# Mutating a nanobody against a SWIM-type domain-containing protein

The starting design is a 126-residue nanobody (VHH) that rests its CDR3 loop across several strands of the target, a SWIM-type domain-containing protein.

Target sequence: MVKLKVSSQVRRKGYTIFKSNGVKIALETNERIHFNVKGENEEHFVIFDKKRKKFSCDCQFFALHEKPCSHIYAAYLFLKSSKRL

Starting nanobody: QVQLQESGGGLVQAGGSLRLSCAASGGTYSIKTMAWFRQAPGKAREFAAGISWRTGRTDYEDSVKGRFTISRDNAKNTMYLQMNSLKPEDTAVYYCAASPVERRRLKVPQEFYDYWGKGTQVTVSS

Modelled complex:
């Protein structure tokens, strides 16, 4: 089971994105799930690597910190709600 | 499963030109985008140029814009990179990459490209 530890701010923002239907699966392959995730100003791309059980995002926060961002948290909630974790 | 094979690398003097090819095989109908990444010694692999397979839309890293041209031949399942006005700092291993996802932006981190070739060495001597 994948578990994400995030700040309360990241959790709150990610939950808002998820509840507003801001997460869509763009494509799922045997190896990866590709997501489009709404951001404040632009769409962001998230991937989930099924084998490594690891999320990545194209946003600046993730590029700088390599820690779960609100977009990743939203995608995580999407997968959890559909029992895919 | 998609397989990618680069060719066309080699040694060239500064100011010269090279044309790289990337032949795709195995499940190529699923490819939506392709790109060239490059990795100089001791550095991270970085995006150089990308192309949408469906639309032909392109994007380039700023340092190669105007000198490199990416193109595709859908009938041959082959992507090309024409590299002109080569500089010593263009020395790198050049990797072909492909993704089954059509995105609004082609210039994205390497993690977002699913399939990779083994790379071809380009060396630009002064």

Numbering runs sequentially along each chain, not by an antibody scheme. The binder's Pro100 and Val101 lie against the target's Leu27, while Arg103, Arg105, Val108 and Phe112 gather around its Phe45. Glu111 and Asp114 meet the target's Arg32.

Every structure and every effect on binding here is a computational call, not a measurement. Each step mutates the parent sequence, the best design up to that point.

## Step 1: Asp114Gly

The binder's Asp114 lies against the target's Arg32, forms a salt bridge with it and hydrogen-bonds to His34. The Asp114Gly form is predicted to perform far worse than the parent sequence. It cannot be placed reliably on the target, probably because glycine has no side chain to hold either partner.

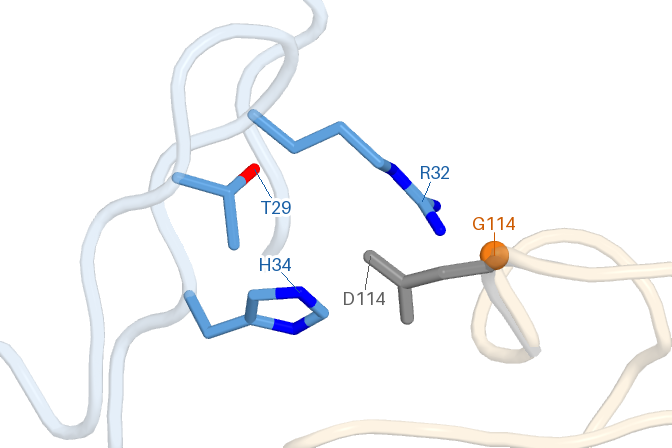
Asp114Gly, overlaid on the parent's pose, with the old side chain gray, the new residue orange and target Thr29, Arg32 and His34 blue. These views use one predicted model apiece and draw its polar contacts as dashes; the text goes by what most predictions agree on, which may be fewer bonds.

## Step 2: Glu111Ile

Glu111 hydrogen-bonds through its backbone to the target's Arg32. Swapping it for isoleucine helps predicted binding, and Glu111Ile joins the parent sequence. The backbone bond survives, and the new side chain settles against the target's Ser56. A compact nonpolar group seems to suit this surface better than a carboxylate.

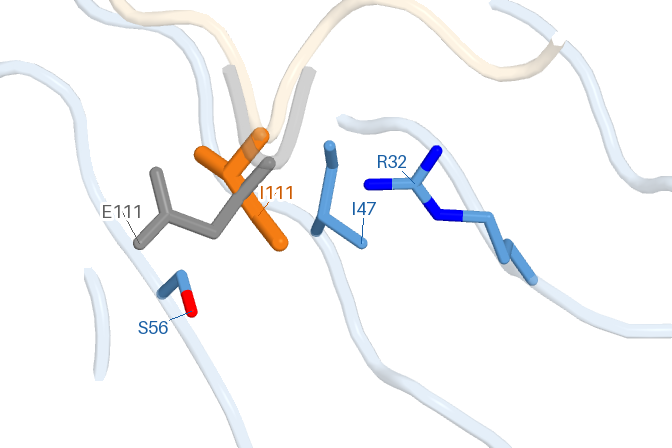
Glu111Ile beside target Arg32, Ile47 and Ser56.

## Step 3: Asp114His

Asp114 still pairs with the target's Arg32 and His34. Introducing histidine sharply decreases predicted affinity. No dependable binding arrangement emerges. Histidine can hydrogen-bond but, like glycine, has no negative charge, which suggests that the salt bridge matters.

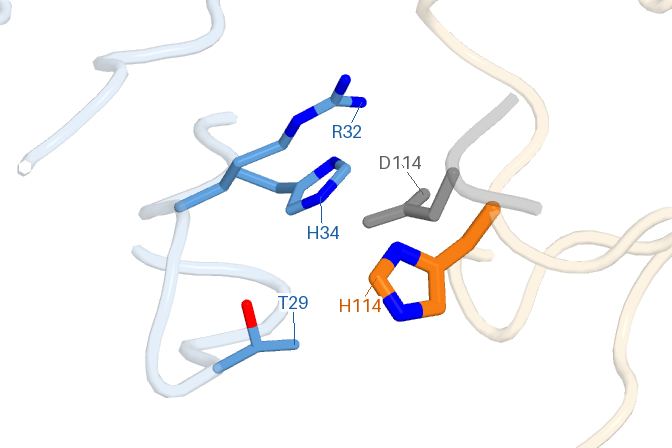
Asp114His near target Thr29, Arg32 and His34.

## Step 4: Arg103Trp

Arg103 hydrogen-bonds to the target's His34 and leans on Phe45. For variant Arg103Trp, computed affinity is lower than the parent's. Tryptophan keeps the Phe45 contact but loses the hydrogen bond, and its rigid ring apparently cannot make up the difference.

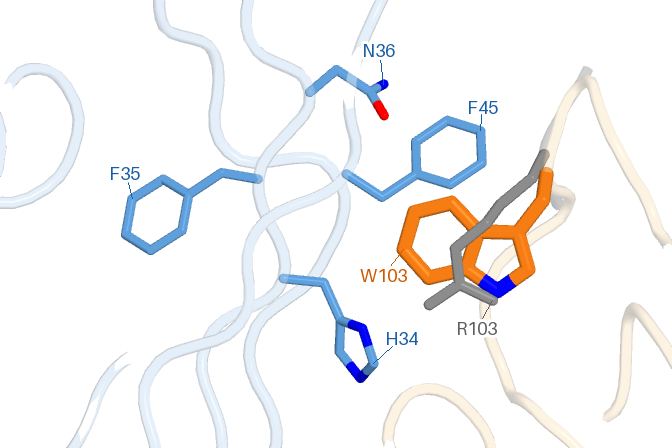
Arg103Trp with target His34, Phe35, Asn36 and Phe45.

## Step 5: Phe112Arg

Phe112 nestles among the target's Phe45, Val46, Ile47, Cys57 and Asp58. Relative to the parent sequence, Phe112Arg is expected to bind far worse. Its position on the target becomes uncertain. Burying a charge in this largely nonpolar site is probably costly, even with Asp58 nearby.

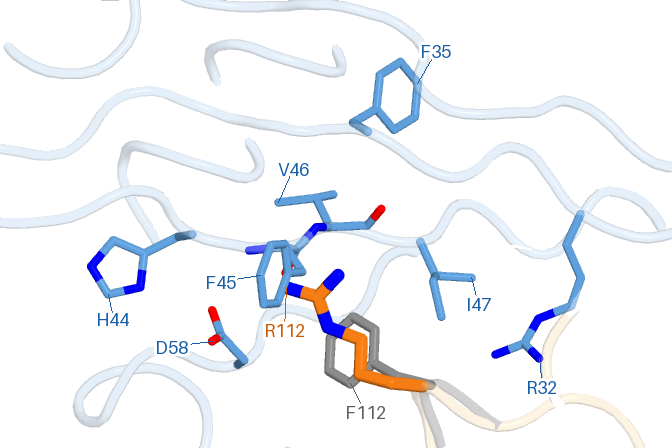
Phe112Arg, overlaid on the parent's pose, with target residues including Phe45, Val46, Ile47 and Asp58.

## Step 6: Ile111His

Ile111 touches the target's Ser56 and bonds through its backbone to Arg32. The histidine form performs far worse than the parent in the prediction. It keeps both contacts and even adds a hydrogen bond to Ser56, so the contacts alone do not explain the drop. A polar ring may be harder to bury here than isoleucine.

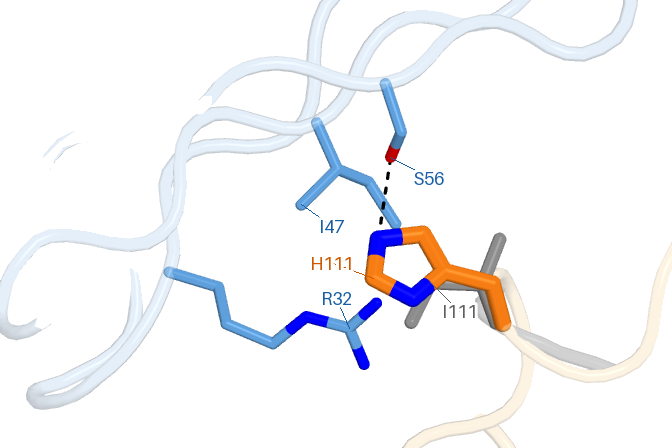
Ile111His beside target Arg32, Ile47 and Ser56.

## Step 7: Val101Thr

Val101 sits against the target's Leu27 and His34. Changing it to threonine badly hurts modelled binding. Threonine hydrogen-bonds to His34, but the close packing against both residues is gone. Since the two side chains are similar in shape, the likely cause is a hydroxyl where a methyl group fits better.

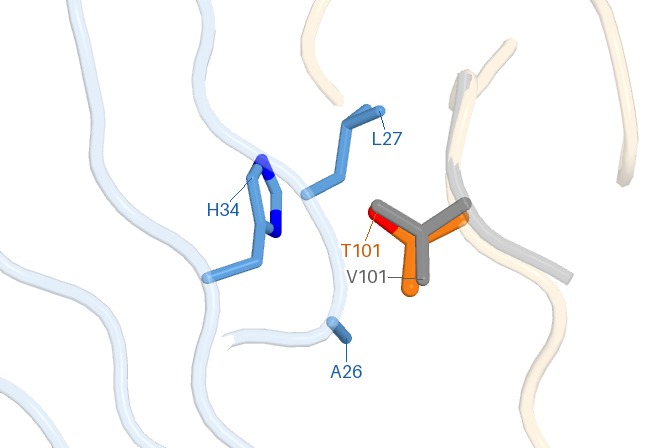
Val101Thr with target Ala26, Leu27 and His34.

## Step 8: Arg104Ser

Arg104 only grazes the target's Glu43 and Phase45-side surface. Introducing serine increases predicted affinity, so the parent sequence now carries Glu111Ile/Arg104Ser. Ser104 hydrogen-bonds to Glu43. The short side chain seems to place a donor where the long, flexible arginine made little use of its charge.

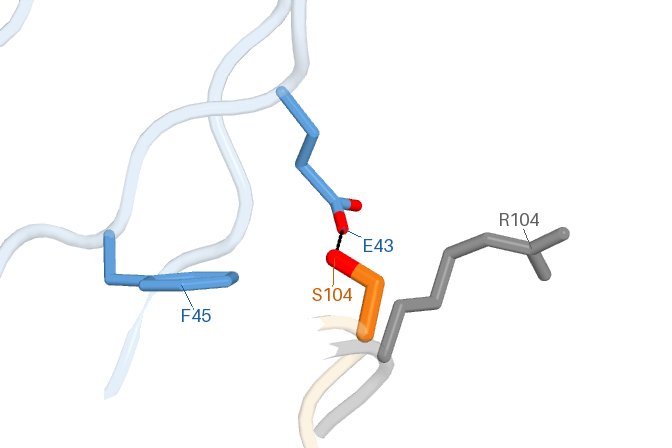
Arg104Ser next to target Glu43 and Phe45.

## Step 9: Ile111Tyr

In this parent, Ile111 touches the target's Ile47 as well as Ser56 and keeps its backbone bond to Arg32. Variant Ile111Tyr has lower computed affinity. Tyrosine retains all of this, reaches the target's Phe62 and hydrogen-bonds to the backbone of Cys57. The added contacts do not account for the loss, though as with histidine, a ring with a polar group may fit less comfortably.

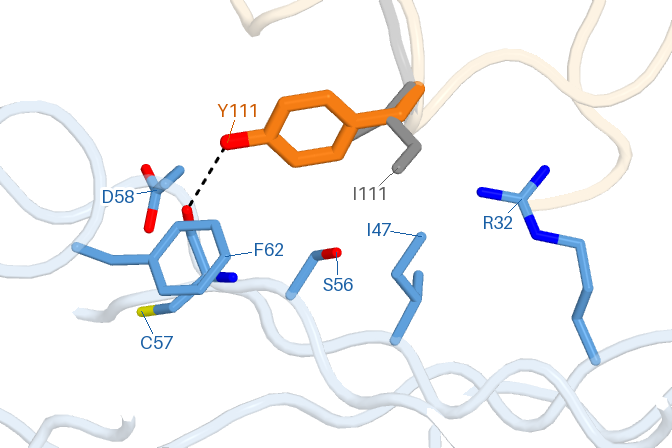
Ile111Tyr with target Arg32, Ile47, Ser56, Cys57, Asp58 and Phe62.

## Step 10: Tyr113Asp

Tyr113 just brushes the target's Arg32. Relative to the parent, Tyr113Asp is predicted to bind far worse. The variant has no trustworthy placement on the target. So light a contact cannot explain this, and the tyrosine may instead support the shape of CDR3.

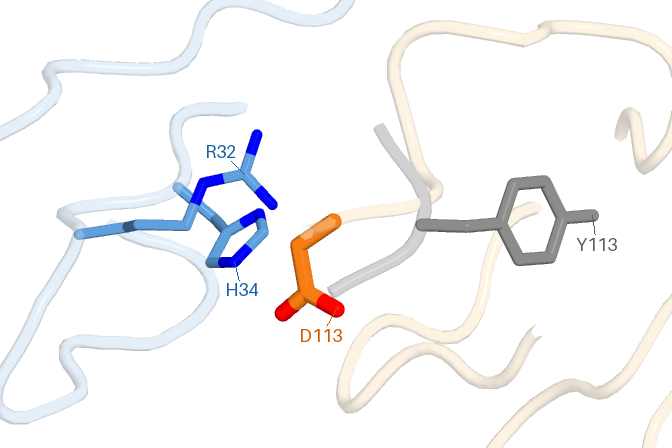
Tyr113Asp, overlaid on the parent's pose, near target Arg32 and His34.

## Step 11: Arg105Lys

Arg105 forms salt bridges with the target's Glu42 and Asp58, hydrogen-bonds to the backbone of Glu43 and lies along Phe45. The lysine form is modelled to perform worse than the parent. It keeps Phe45 and the Asp58 salt bridge but loses Glu42 and Glu43. Its amino group probably cannot span the partners that arginine's broad guanidinium reaches.

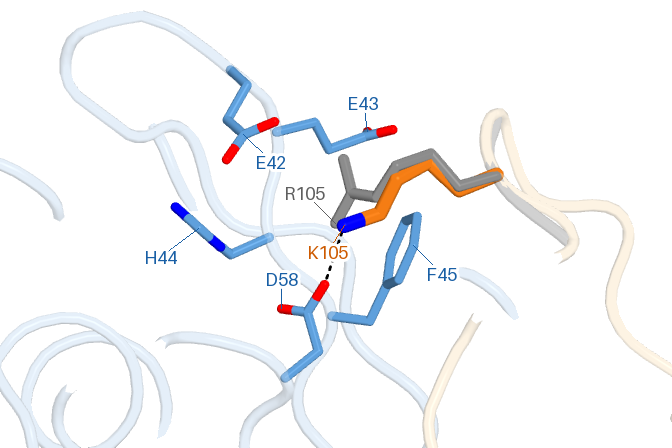
Arg105Lys among target Glu42, Glu43, His44, Phe45 and Asp58.

## Step 12: Arg105Tyr

Arg105 again starts out linking the target's Glu42, Glu43, Phe45 and Asp58. Replacing it with tyrosine hurts predicted binding severely. The ring contacts Phe45 and hydrogen-bonds to Asp58, but no salt bridge remains. The loss is larger than with lysine, suggesting that this acidic patch needs a positive charge.

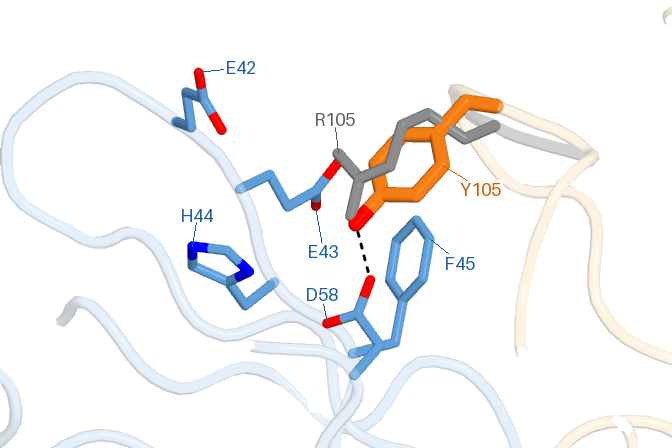
Arg105Tyr among target Glu42, Glu43, His44, Phe45 and Asp58.

## Step 13: Val108Asn

Val108 rests on the target's Phe45. Introducing asparagine greatly decreases computed affinity. Asn108 still touches Phe45, so no lost contact explains the result. A polar amide is plausibly a poorer neighbor for the aromatic ring than valine's methyl groups.

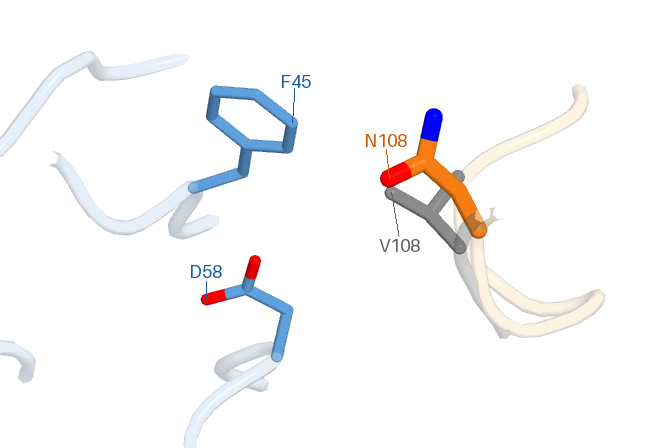
Val108Asn beside target Phe45 and Asp58.

## Step 14: Val101Thr

This mutation returns on a parent that now includes Ser104, with Val101 still against the target's Leu27 and His34. The variant's predicted affinity is lower, though the drop is less severe than before. Threonine again trades packing for a hydrogen bond to His34, supporting the inference that this spot prefers a nonpolar group.

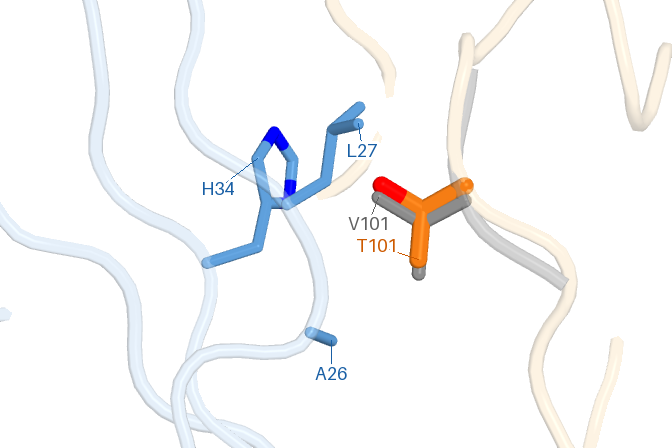
Val101Thr near target Ala26, Leu27 and His34.

## Step 15: Tyr113Lys

Tyr113 has only its glancing contact with the target's Arg32. Relative to the parent, Tyr113Lys is expected to bind far worse. Its binding arrangement is unresolved. Opposite charges now give the same result, which points to the loss of the tyrosine itself more than to repulsion from Arg32.

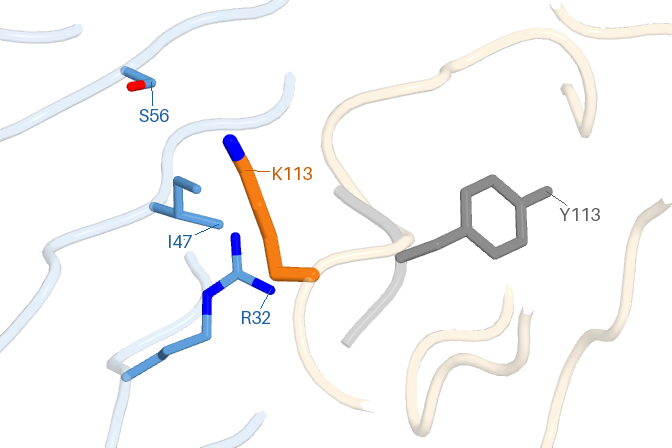
Tyr113Lys, overlaid on the parent's pose, with target Arg32, Ile47 and Ser56.

## Step 16: Phe112Tyr

Phe112 fills the site lined by the target's Phe45, Val46, Ile47, Cys57 and Asp58. The tyrosine form is predicted to perform far worse than the parent. Its hydroxyl comes with hydrogen bonds to the backbones of Phe45 and Asp58, but contact with Val46 and Cys57 is lost. The site appears too snug and nonpolar for even this small addition.

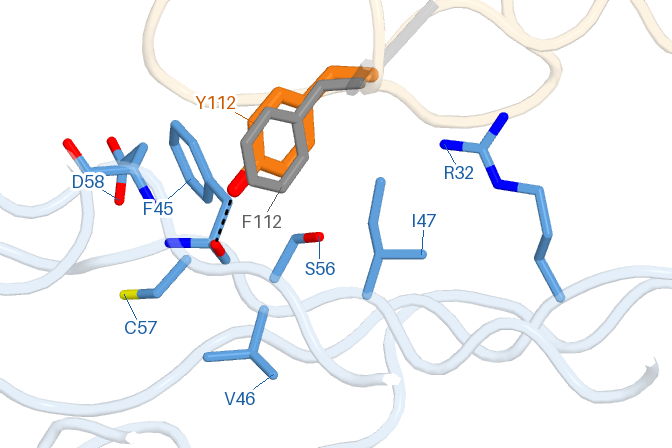
Phe112Tyr with target residues including Phe45, Val46, Ile47, Cys57 and Asp58.

## Step 17: Ile111Asp

Ile111 lies against the target's Ile47 and Ser56, with its backbone bonded to Arg32. Changing it to aspartate hurts modelled binding. Only the backbone bond remains. Like the original glutamate, aspartate forms no salt bridge with Arg32, and it probably offers too little nonpolar surface to replace isoleucine.

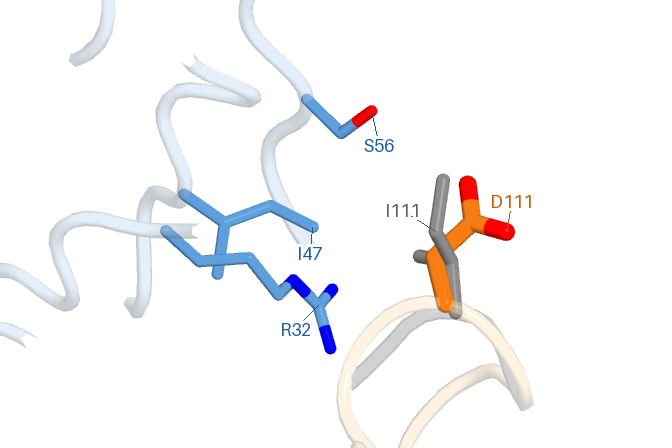
Ile111Asp beside target Arg32, Ile47 and Ser56.

## The resulting design

The best design is Arg104Ser/Glu111Ile. It is predicted to bind far better than the starting nanobody, and its interface is modelled with confidence.

Final sequence: QVQLQESGGGLVQAGGSLRLSCAASGGTYSIKTMAWFRQAPGKAREFAAGISWRTGRTDYEDSVKGRFTISRDNAKNTMYLQMNSLKPEDTAVYYCAASPVERSRLKVPQIFYDYWGKGTQVTVSS

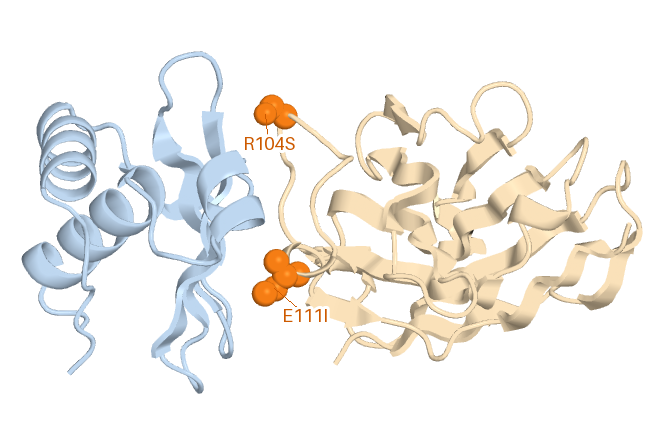
The whole final complex, with the target pale blue, the binder pale orange and the side chains of Ser104 and Ile111 as orange spheres.

## What this target wants from a binder

The predictions favor a CDR3 with nonpolar side chains on the target's strands: phenylalanine at 112 in the site around Phe45 and Ile47, valine at 108 on Phe45, valine at 101 against Leu27, and isoleucine at 111 over Ile47 and Ser56.

Around these, they favor closely matched polar partners. Asp114 holds the target's Arg32 and His34, Arg103 also bonds to His34, Arg105 bridges Glu42 and Asp58, and a small Ser104 reaches Glu43. Tyrosine is favored at 113 despite its faint contact, possibly because it supports the loop.

The predictions argue against removing the charges at 105 and 114, putting a charge at 112 or 113, or making the nonpolar positions more polar. New hydrogen bonds at 101, 111 and 112 all accompany weaker predicted binding, so an extra bond is no reason to give up a well-fitting nonpolar side chain.